Researcher: The target is a DinB-like domain-containing protein from Deinococcus.

Target sequence: MLYPDGMTHAERLAQSFLAHRTALTTLLSEIPEESATHAPWDGAMTFISLGDHLDASSRGILAALGGQAPSRDVVPSQTLQEARMRLQDSGQQVTAALTALSDEDFARVVPAFGGRQMPVSQLAELLTAHEAHHKGQMWLMARQVGVKPPFFMSM

Starting antibody Fv, heavy (H:) and light (L:) chains each numbered sequentially: VH: EVQLQQSGAELVRPGSSVKISCKGSGYTSDEAPINWVKQRPGQGLEWIGQIFDGFGLINYNGKFKGKATLTADKSSSTAYMQLSSLTSEDSAVYFCASPAGPFYIDLEFWGQGTSVTVSS VL: DIVLTQSPASLTVSLGQRATISCRASESYPGVGYNLVHWYQQKPGQPPKLLIYRASYLESGIPARFSGSGSRTDFTLTINPVEADDVATYYCQQSTKLPLTFGGGTKLEIK

Folding the sequences together gives this model.
Amino acid sequence: MLYPDGMTHAERLAQSFLAHRTALTTLLSEIPEESATHAPWDGAMTFISLGDHLDASSRGILAALGGQAPSRDVVPSQTLQEARMRLQDSGQQVTAALTALSDEDFARVVPAFGGRQMPVSQLAELLTAHEAHHKGQMWLMARQVGVKPPFFMSM
Amino acid sequence: EVQLQQSGAELVRPGSSVKISCKGSGYTSDEAPINWVKQRPGQGLEWIGQIFDGFGLINYNGKFKGKATLTADKSSSTAYMQLSSLTSEDSAVYFCASPAGPFYIDLEFWGQGTSVTVSS
Amino acid sequence: DIVLTQSPASLTVSLGQRATISCRASESYPGVGYNLVHWYQQKPGQPPKLLIYRASYLESGIPARFSGSGSRTDFTLTINPVEADDVATYYCQQSTKLPLTFGGGTKLEIK
Repeated sequence: MLYPDGMTHAERLAQSFLAHRTALTTLLSEIPEESATHAPWDGAMTFISLGDHLDASSRGILAALGGQAPSRDVVPSQTLQEARMRLQDSGQQVTAALTALSDEDFARVVPAFGGRQMPVSQLAELLTAHEAHHKGQMWLMARQVGVKPPFFMSM
Repeated sequence: EVQLQQSGAELVRPGSSVKISCKGSGYTSDEAPINWVKQRPGQGLEWIGQIFDGFGLINYNGKFKGKATLTADKSSSTAYMQLSSLTSEDSAVYFCASPAGPFYIDLEFWGQGTSVTVSS
Repeated sequence: DIVLTQSPASLTVSLGQRATISCRASESYPGVGYNLVHWYQQKPGQPPKLLIYRASYLESGIPARFSGSGSRTDFTLTINPVEADDVATYYCQQSTKLPLTFGGGTKLEIK
């Protein structure tokens, strides 16, 4: 199925994800390293660990999209710059993988979320929703450390 | 680093109930499912069920419906399994296990196990 | 339910030799996930440890002498060369559909 502008559904989903990921990595470049371990409450994820969490989520979806799964990184990032670089890399890989999907690929049913079967299109929507969810959390955290965040999406 | 820390060993009487905890660090239980696995002495592994608190989803192996009840406490990142109407068949080590995140489907992280002994 | 049948149930090899463990699934795996079998190592008194995920991908920190292969219903774990530290029980597990199921296990011993 094509949208009026000639883009496939998969291409539009990839673009939607990238709009969130790019804004998020822009924010992280503006957070000082001395604030990297800020957490909004005791036991919450920090800027670094939220970055690593979103990177791991992106790499998990690459495996579900049927490509070769990338090597897992179980070692936490030591700096915001390290986490940011990981996020840029996984974001590029996810965007490329989604953009390469045919309409048939997009409709394939795969296990996710503990073995629940769902179409790849729904999985892409959930990835974007998960990104936006934590991005909103990071936008609040930026204010807590005295940083005015950028616009919430990259257009 | 992700760790799953389980509650200590239990010695219980037949017909009673027991509640085992599994506390996660590094990630919350609401971002990935917590799976529960039974292993009787000298035997293999049986999947009991999973709780995915982030989606409010609970799935049971039909063999364990009515035996096991899975719950979670979001504020403490702790999952629980309650076993009811205990018999000697319930004497086992019980593990919790989790994938690395919401989009993974293997079991990368495992708790240390909780031994339950049902003794008359 | 998908039944996983492992063979052999017990395996004895000499140090430095190849060990091969088979896992056969009772059903084919449809869709993108036709290679959703994982391999675990378990030593006495310890929880299982993930070795191989999605049939052939090596988990971080696991030595390259462990490898996995297979597709559809037939999967193999290979240990080459076998070292003393490899004495354990090995399980395959499928995550293609619920309930999740494990193979019966293969005990590896060294002669």

Modeller: All structures and outcomes here are computed predictions, and none has been checked by experiment.

Researcher: What happens with H:p.Glu31Arg, H:p.Ile105Leu and L:p.Thr96Leu together?

Modeller: The combination is computed to be strongly unfavorable, leaving no reliable binding pose. Originally, H:Glu31 in CDR-H1 hydrogen-bonds to target His53, His130 and His134, H:Ile105 rests against target Pro111 and Ala112, and the L:Thr96 backbone bonds to target Gln117. Arginine cannot accept hydrogen bonds as glutamate does, which makes it a suspect, though the mutations are not separated.

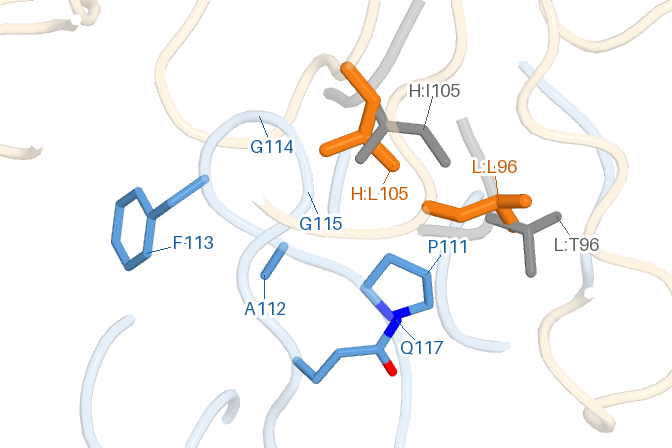
H:p.Ile105Leu and L:p.Thr96Leu near target Pro111, Ala112 and Gln117, with old side chains gray, new ones orange and target residues blue. In every panel, a dashed line is a polar contact in that particular model; some don't hold up in repeat predictions, and the text doesn't count them.

Researcher: And H:p.Phe52Trp with H:p.Phe103Asn and L:p.Tyr57Thr?

Modeller: This mutant is also computed to be strongly unfavorable, and its placement is uncertain. The original rings all touch the target: H:Phe52 at Phe113, H:Phe103 at Ser57, Leu123, Leu126 and Leu127, and L:Tyr57 at Gln68 and Ala69. Polar asparagine seems poorly suited to those leucines, but any of the changes could contribute.

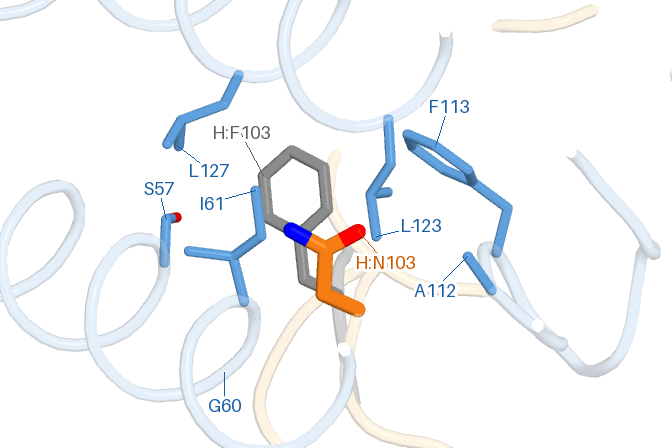
H:p.Phe103Asn, laid onto the earlier pose, near target Ser57, Leu123 and Leu127.

Researcher: What about H:p.Phe52Tyr alone, in CDR-H2?

Modeller: It is computed to be unfavorable. Tyrosine leans on target Phe113 just as phenylalanine does, so the contacts do not explain the result. The added hydroxyl may be awkward in a nonpolar setting.

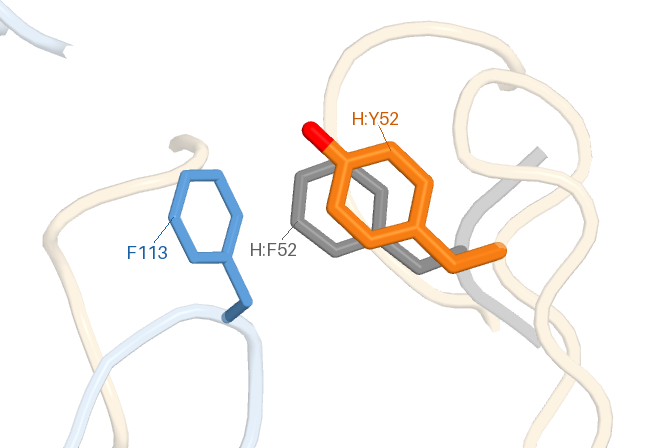
H:p.Phe52Tyr beside target Phe113.

Researcher: How does L:p.Ser60Asp in CDR-L2 fare?

Modeller: The effect is computed to be strongly unfavorable, with no dependable pose. The serine only grazes target Arg72, so lost contacts cannot account for that. Possibly the new negative charge is repelled by target Asp73 or the neighboring L:Glu59.

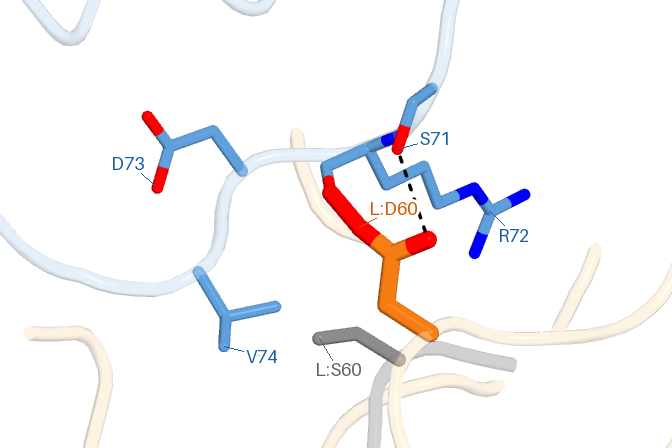
L:p.Ser60Asp near target Arg72 and Asp73.

Researcher: Suppose CDR-H3 takes H:p.Phe103Leu.

Modeller: That is computed to be unfavorable. Leucine touches target Gly60, Ile61 and Phe113 instead of Ser57, Leu123, Leu126 and Leu127. Although L:Arg54 gains a hydrogen bond to the target Ala63 backbone, H:Glu31 loses its bonds to the histidines. Hydrophobicity alone seems insufficient, and the ring's reach and shape probably matter.

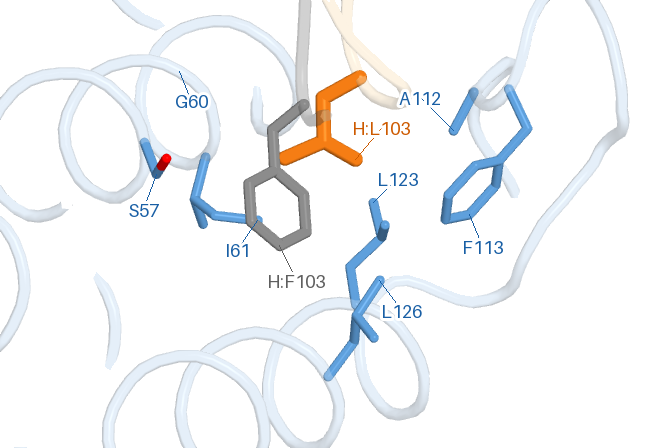
H:p.Phe103Leu among target Gly60, Ile61, Phe113, Leu123 and Leu126.

Researcher: What does L:p.Tyr57Met do in CDR-L2?

Modeller: It is computed to be about neutral, so the starting antibody remains the best design so far. Tyrosine lies against target Gln68 and Ala69 and hydrogen-bonds to the Ala69 backbone, whereas methionine only brushes Ala69, Pro70 and Ser71. The tyrosine's hold on this loop apparently contributes little.

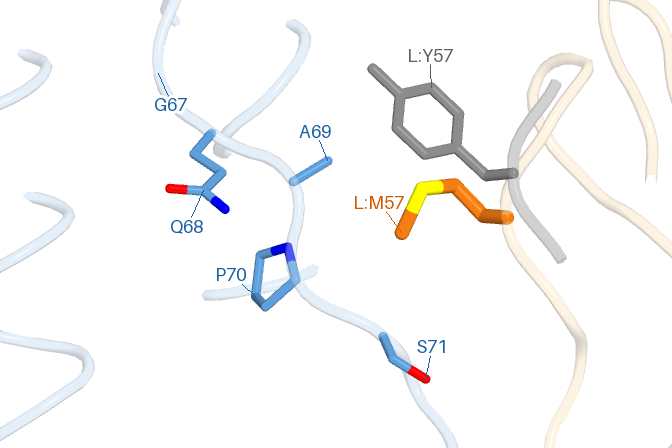
L:p.Tyr57Met along target Gln68, Ala69, Pro70 and Ser71.

Researcher: And L:p.Ser60Val?

Modeller: Essentially no change is computed, and serine stays. Valine makes fuller contact with target Arg72 and Asp73, and L:Tyr34 now meets target Gly66, without net benefit. Since valine is tolerated, aspartate's problem here is more likely charge than size.

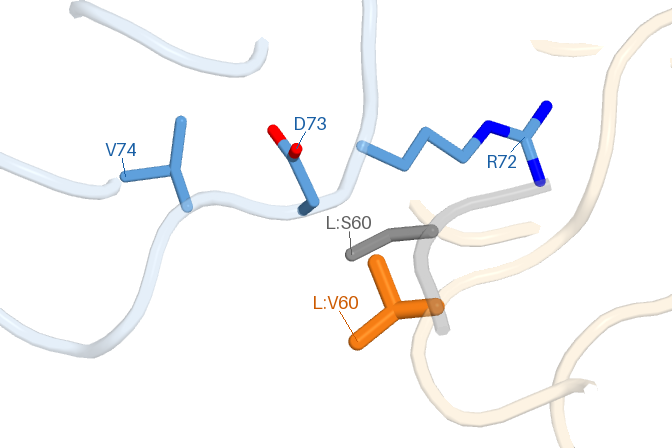
L:p.Ser60Val beside target Arg72 and Asp73.

Researcher: What about H:p.Tyr104Asp in CDR-H3?

Modeller: This mutation is computed to be strongly favorable and gives the best design so far. Tyrosine sits against target Gly60 and Arg72 and hydrogen-bonds to the Ala56 backbone. Aspartate instead forms a salt bridge with Arg72, while its backbone bonds to that of target Gly114. Elsewhere, H:Glu31 settles against target His130 and H:Gln50 bonds to the target Phe113 backbone.

Arg72 already pairs with H:Asp106, H:Glu108 and L:Glu59 in the starting antibody, yet it seems to prefer another acid to a ring. The smaller side chain may also let the loop seat better.

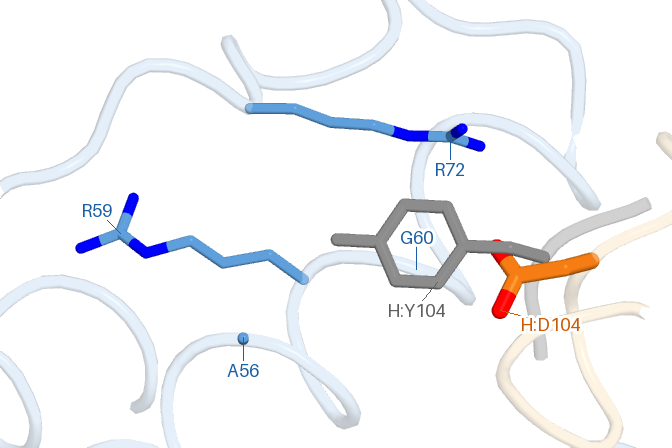
H:p.Tyr104Asp near target Ala56, Gly60 and Arg72.

Researcher: With that aspartate in place, what does H:p.Pro102Ile do in the same loop?

Modeller: It is computed to be favorable and is carried forward. Proline touches target Phe113 and shares a backbone hydrogen bond with it. Isoleucine gives up the bond but keeps the contact and extends to target Leu126 and His130. Covering more of this largely nonpolar surface plausibly outweighs the loss.

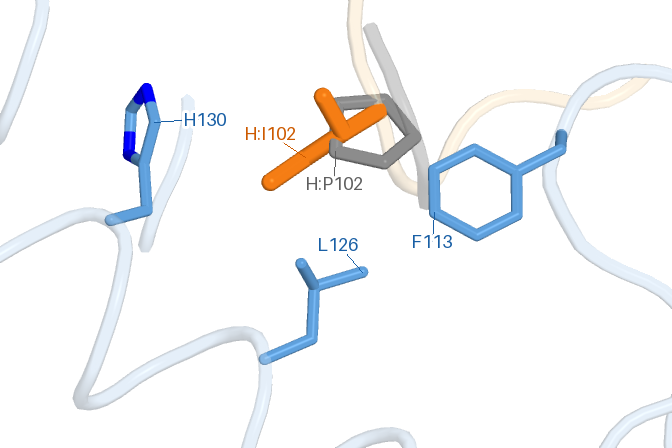
H:p.Pro102Ile with target Phe113, Leu126 and His130.

Researcher: How about adding H:p.Ile105Leu, L:p.Val32Ile and L:p.Tyr34Asp?

Modeller: Together they are computed to be favorable, and all are kept. In CDR-L1, L:Val32 has no stable contact, but isoleucine nestles against target Leu65, Arg108, Val110 and Val120. L:Asp34 gives up the tyrosine's contact with target Gly66, and H:Leu105 retains target Pro111 and Ala112 but not Gly114.

The antibody also repositions. H:Tyr27 meets target Ser49, H:Leu57 moves from target Arg116 to Gly114, and H:Asn59 hydrogen-bonds to the Gly114 backbone. Meanwhile H:Pro33 leaves target Phe113 and H:Ile102 leaves His130. The new hydrophobic contact at L:Ile32 is an appealing explanation, but no mutant isolates it.

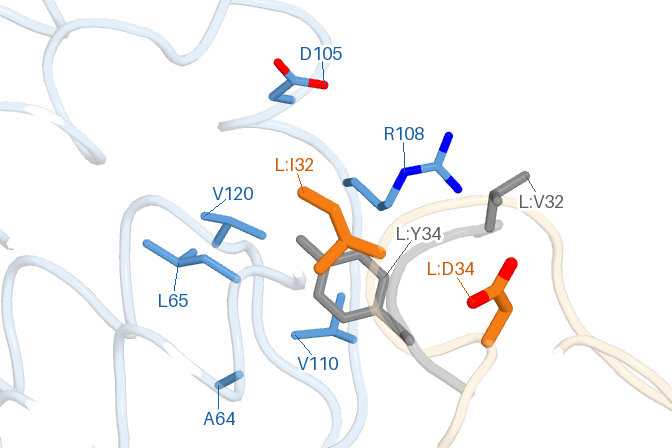
L:p.Val32Ile and L:p.Tyr34Asp near target Leu65, Arg108, Val110 and Val120, with the old binder laid onto the new pose.

Researcher: What follows from H:p.Phe52Met on that design?

Modeller: The mutant is computed to be roughly equivalent, so phenylalanine stays. Methionine preserves the contact with target Phe113, though H:Tyr27 slips off target Ser49. Taken with the tyrosine result, this suggests that nonpolar character matters more here than an aromatic ring.

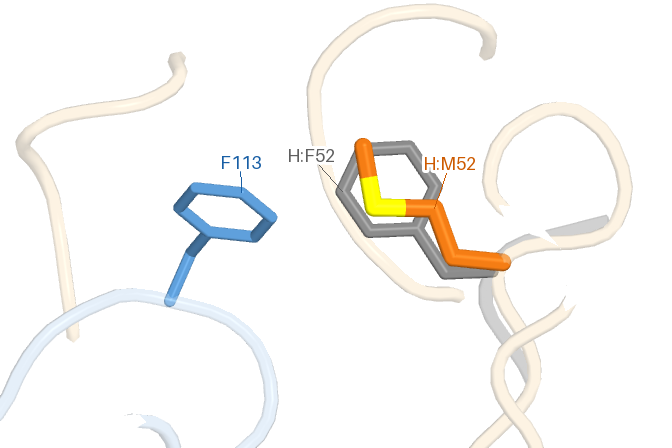
H:p.Phe52Met against target Phe113.

Researcher: And H:p.Tyr27Arg, H:p.Glu31Arg and H:p.Asp104Tyr together?

Modeller: They are computed to be strongly unfavorable. Neither arginine holds a lasting contact, so the tyrosine's contacts with target Met45 and Ser49 disappear, along with the glutamate's bonds to the histidines. H:Tyr104 touches target Pro70 in place of the Arg72 salt bridge. The pose moves, and H:Leu57 and H:Asn59 release target Gly114. Reversing the earlier aspartate gain probably hurts, but the blame cannot be divided.

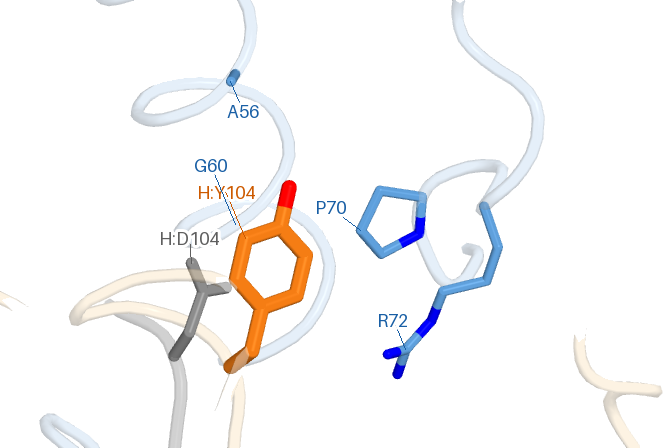
H:p.Asp104Tyr near target Pro70 and Arg72.

Researcher: What does H:p.Phe103Val do?

Modeller: This single change is computed to be strongly unfavorable. Valine keeps target Gly60 and Ile61 but loses Ser57, Leu123, Leu126 and Leu127. H:Leu57 and H:Asn59 again leave target Gly114, and new hydrogen bonds from H:Gln50 and H:Ile102 do not compensate. As with leucine, the side chain seems too small to span these helical residues.

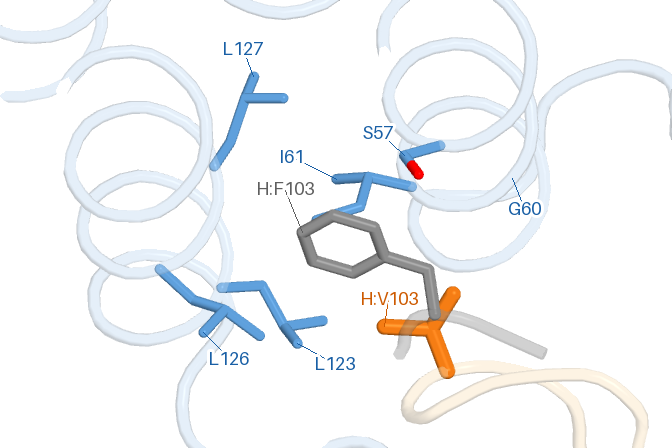
H:p.Phe103Val with target Gly60, Ile61, Leu123, Leu126 and Leu127.

Researcher: And H:p.Leu105Thr?

Modeller: Threonine is computed to be unfavorable. It keeps target Ala112 but trades Pro111 for Gly114, and H:Asn59 loses its hydrogen bond, while other contacts rearrange around H:Ile102 and L:Tyr57. A smaller, polar side chain probably covers this nonpolar stretch of strand less well than leucine.

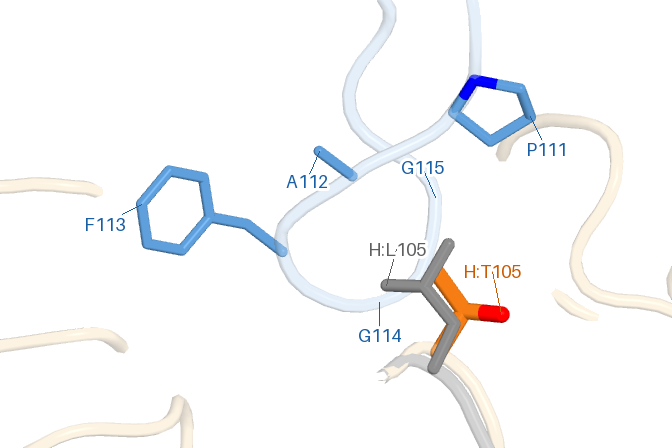
H:p.Leu105Thr beside target Pro111, Ala112 and Gly114.

Researcher: How does L:p.Leu98Tyr in CDR-L3 fare?

Modeller: Its effect is computed to be unfavorable. Leucine touches target Gly115, and tyrosine adds Gly114, while H:Tyr27 loses target Ser49. The local contacts offer no clear explanation, although the larger ring may nudge the antibody out of position.

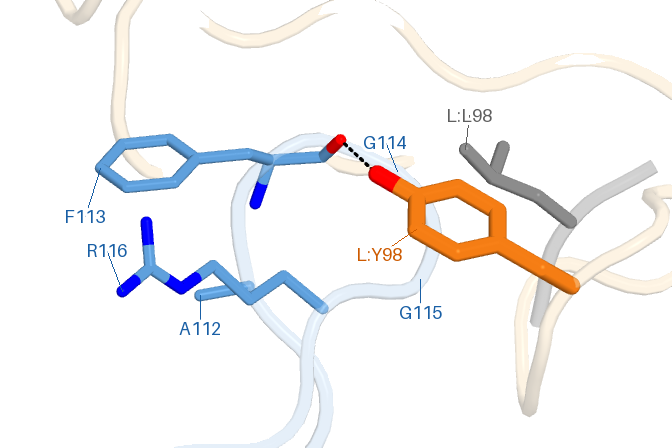
L:p.Leu98Tyr near target Gly114 and Gly115.

Researcher: What about H:p.Ile102Pro, H:p.Phe103Tyr and L:p.Thr96Pro?

Modeller: The set is computed to be strongly unfavorable. H:Pro102 recovers the backbone bond to target Phe113 but loses Leu126. H:Tyr103 keeps target Gly60, Ile61 and Leu123 but loses Ser57, Leu126 and Leu127. L:Pro96 rests on target Pro111 and Gly115, where threonine only skims Pro111 and Gln117. H:Leu57 and H:Asn59 leave target Gly114, and L:Ile32 leaves target Val120. Undoing the isoleucine gain and putting a hydroxyl among leucines could both contribute, but their effects are not separated.

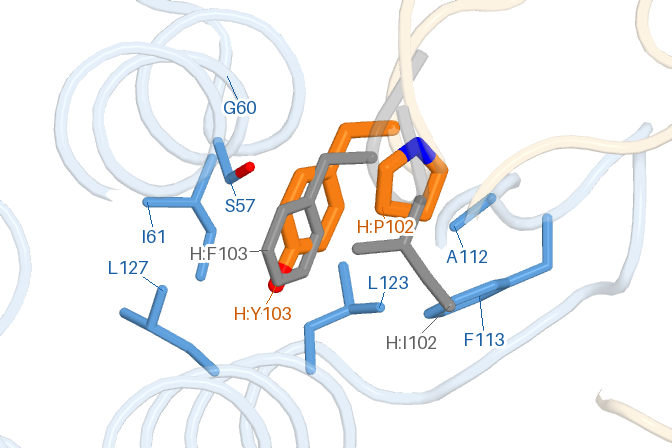
H:p.Phe103Tyr and H:p.Ile102Pro near target Ile61, Phe113, Leu123 and Leu127.

Researcher: Which design is best overall?

Modeller: The one carrying H:p.Pro102Ile, H:p.Tyr104Asp, H:p.Ile105Leu, L:p.Val32Ile and L:p.Tyr34Asp. It is computed to be far more favorable than the start, with a confidently predicted interface.

Final sequence: VH: EVQLQQSGAELVRPGSSVKISCKGSGYTSDEAPINWVKQRPGQGLEWIGQIFDGFGLINYNGKFKGKATLTADKSSSTAYMQLSSLTSEDSAVYFCASPAGIFDLDLEFWGQGTSVTVSS VL: DIVLTQSPASLTVSLGQRATISCRASESYPGIGDNLVHWYQQKPGQPPKLLIYRASYLESGIPARFSGSGSRTDFTLTINPVEADDVATYYCQQSTKLPLTFGGGTKLEIK

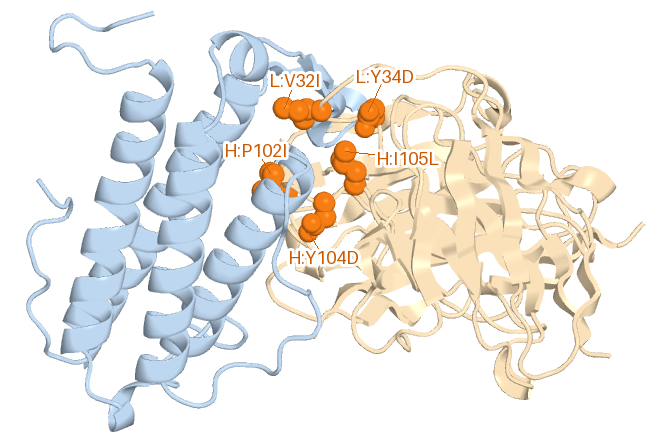
The final complex, with the target pale blue, the binder pale orange and the side chains that differ from the start as orange spheres.

Researcher: What does this target want from a binder?

Modeller: The predictions favor a CDR-H3 that combines hydrophobic and acidic side chains. H:Phe103 spans target Ile61, Leu123, Leu126 and Leu127, H:Ile102 covers target Phe113 and Leu126, and H:Leu105 lies on target Pro111 and Ala112. Target Arg72 favors acids, especially H:Asp104, alongside H:Asp106, H:Glu108 and L:Glu59.

Around that core, the predictions favor phenylalanine or methionine at H:52 against target Phe113. They also support keeping H:Glu31 at the target histidines and L:Ile32 against target Leu65, Val110 and Val120, though neither is changed alone.

They disfavor smaller side chains at H:103, threonine at H:105, tyrosine at H:52, H:104 or L:98, and aspartate at L:60. Extra contacts alone do not guarantee a predicted gain, and a side chain's shape and charge appear to matter more.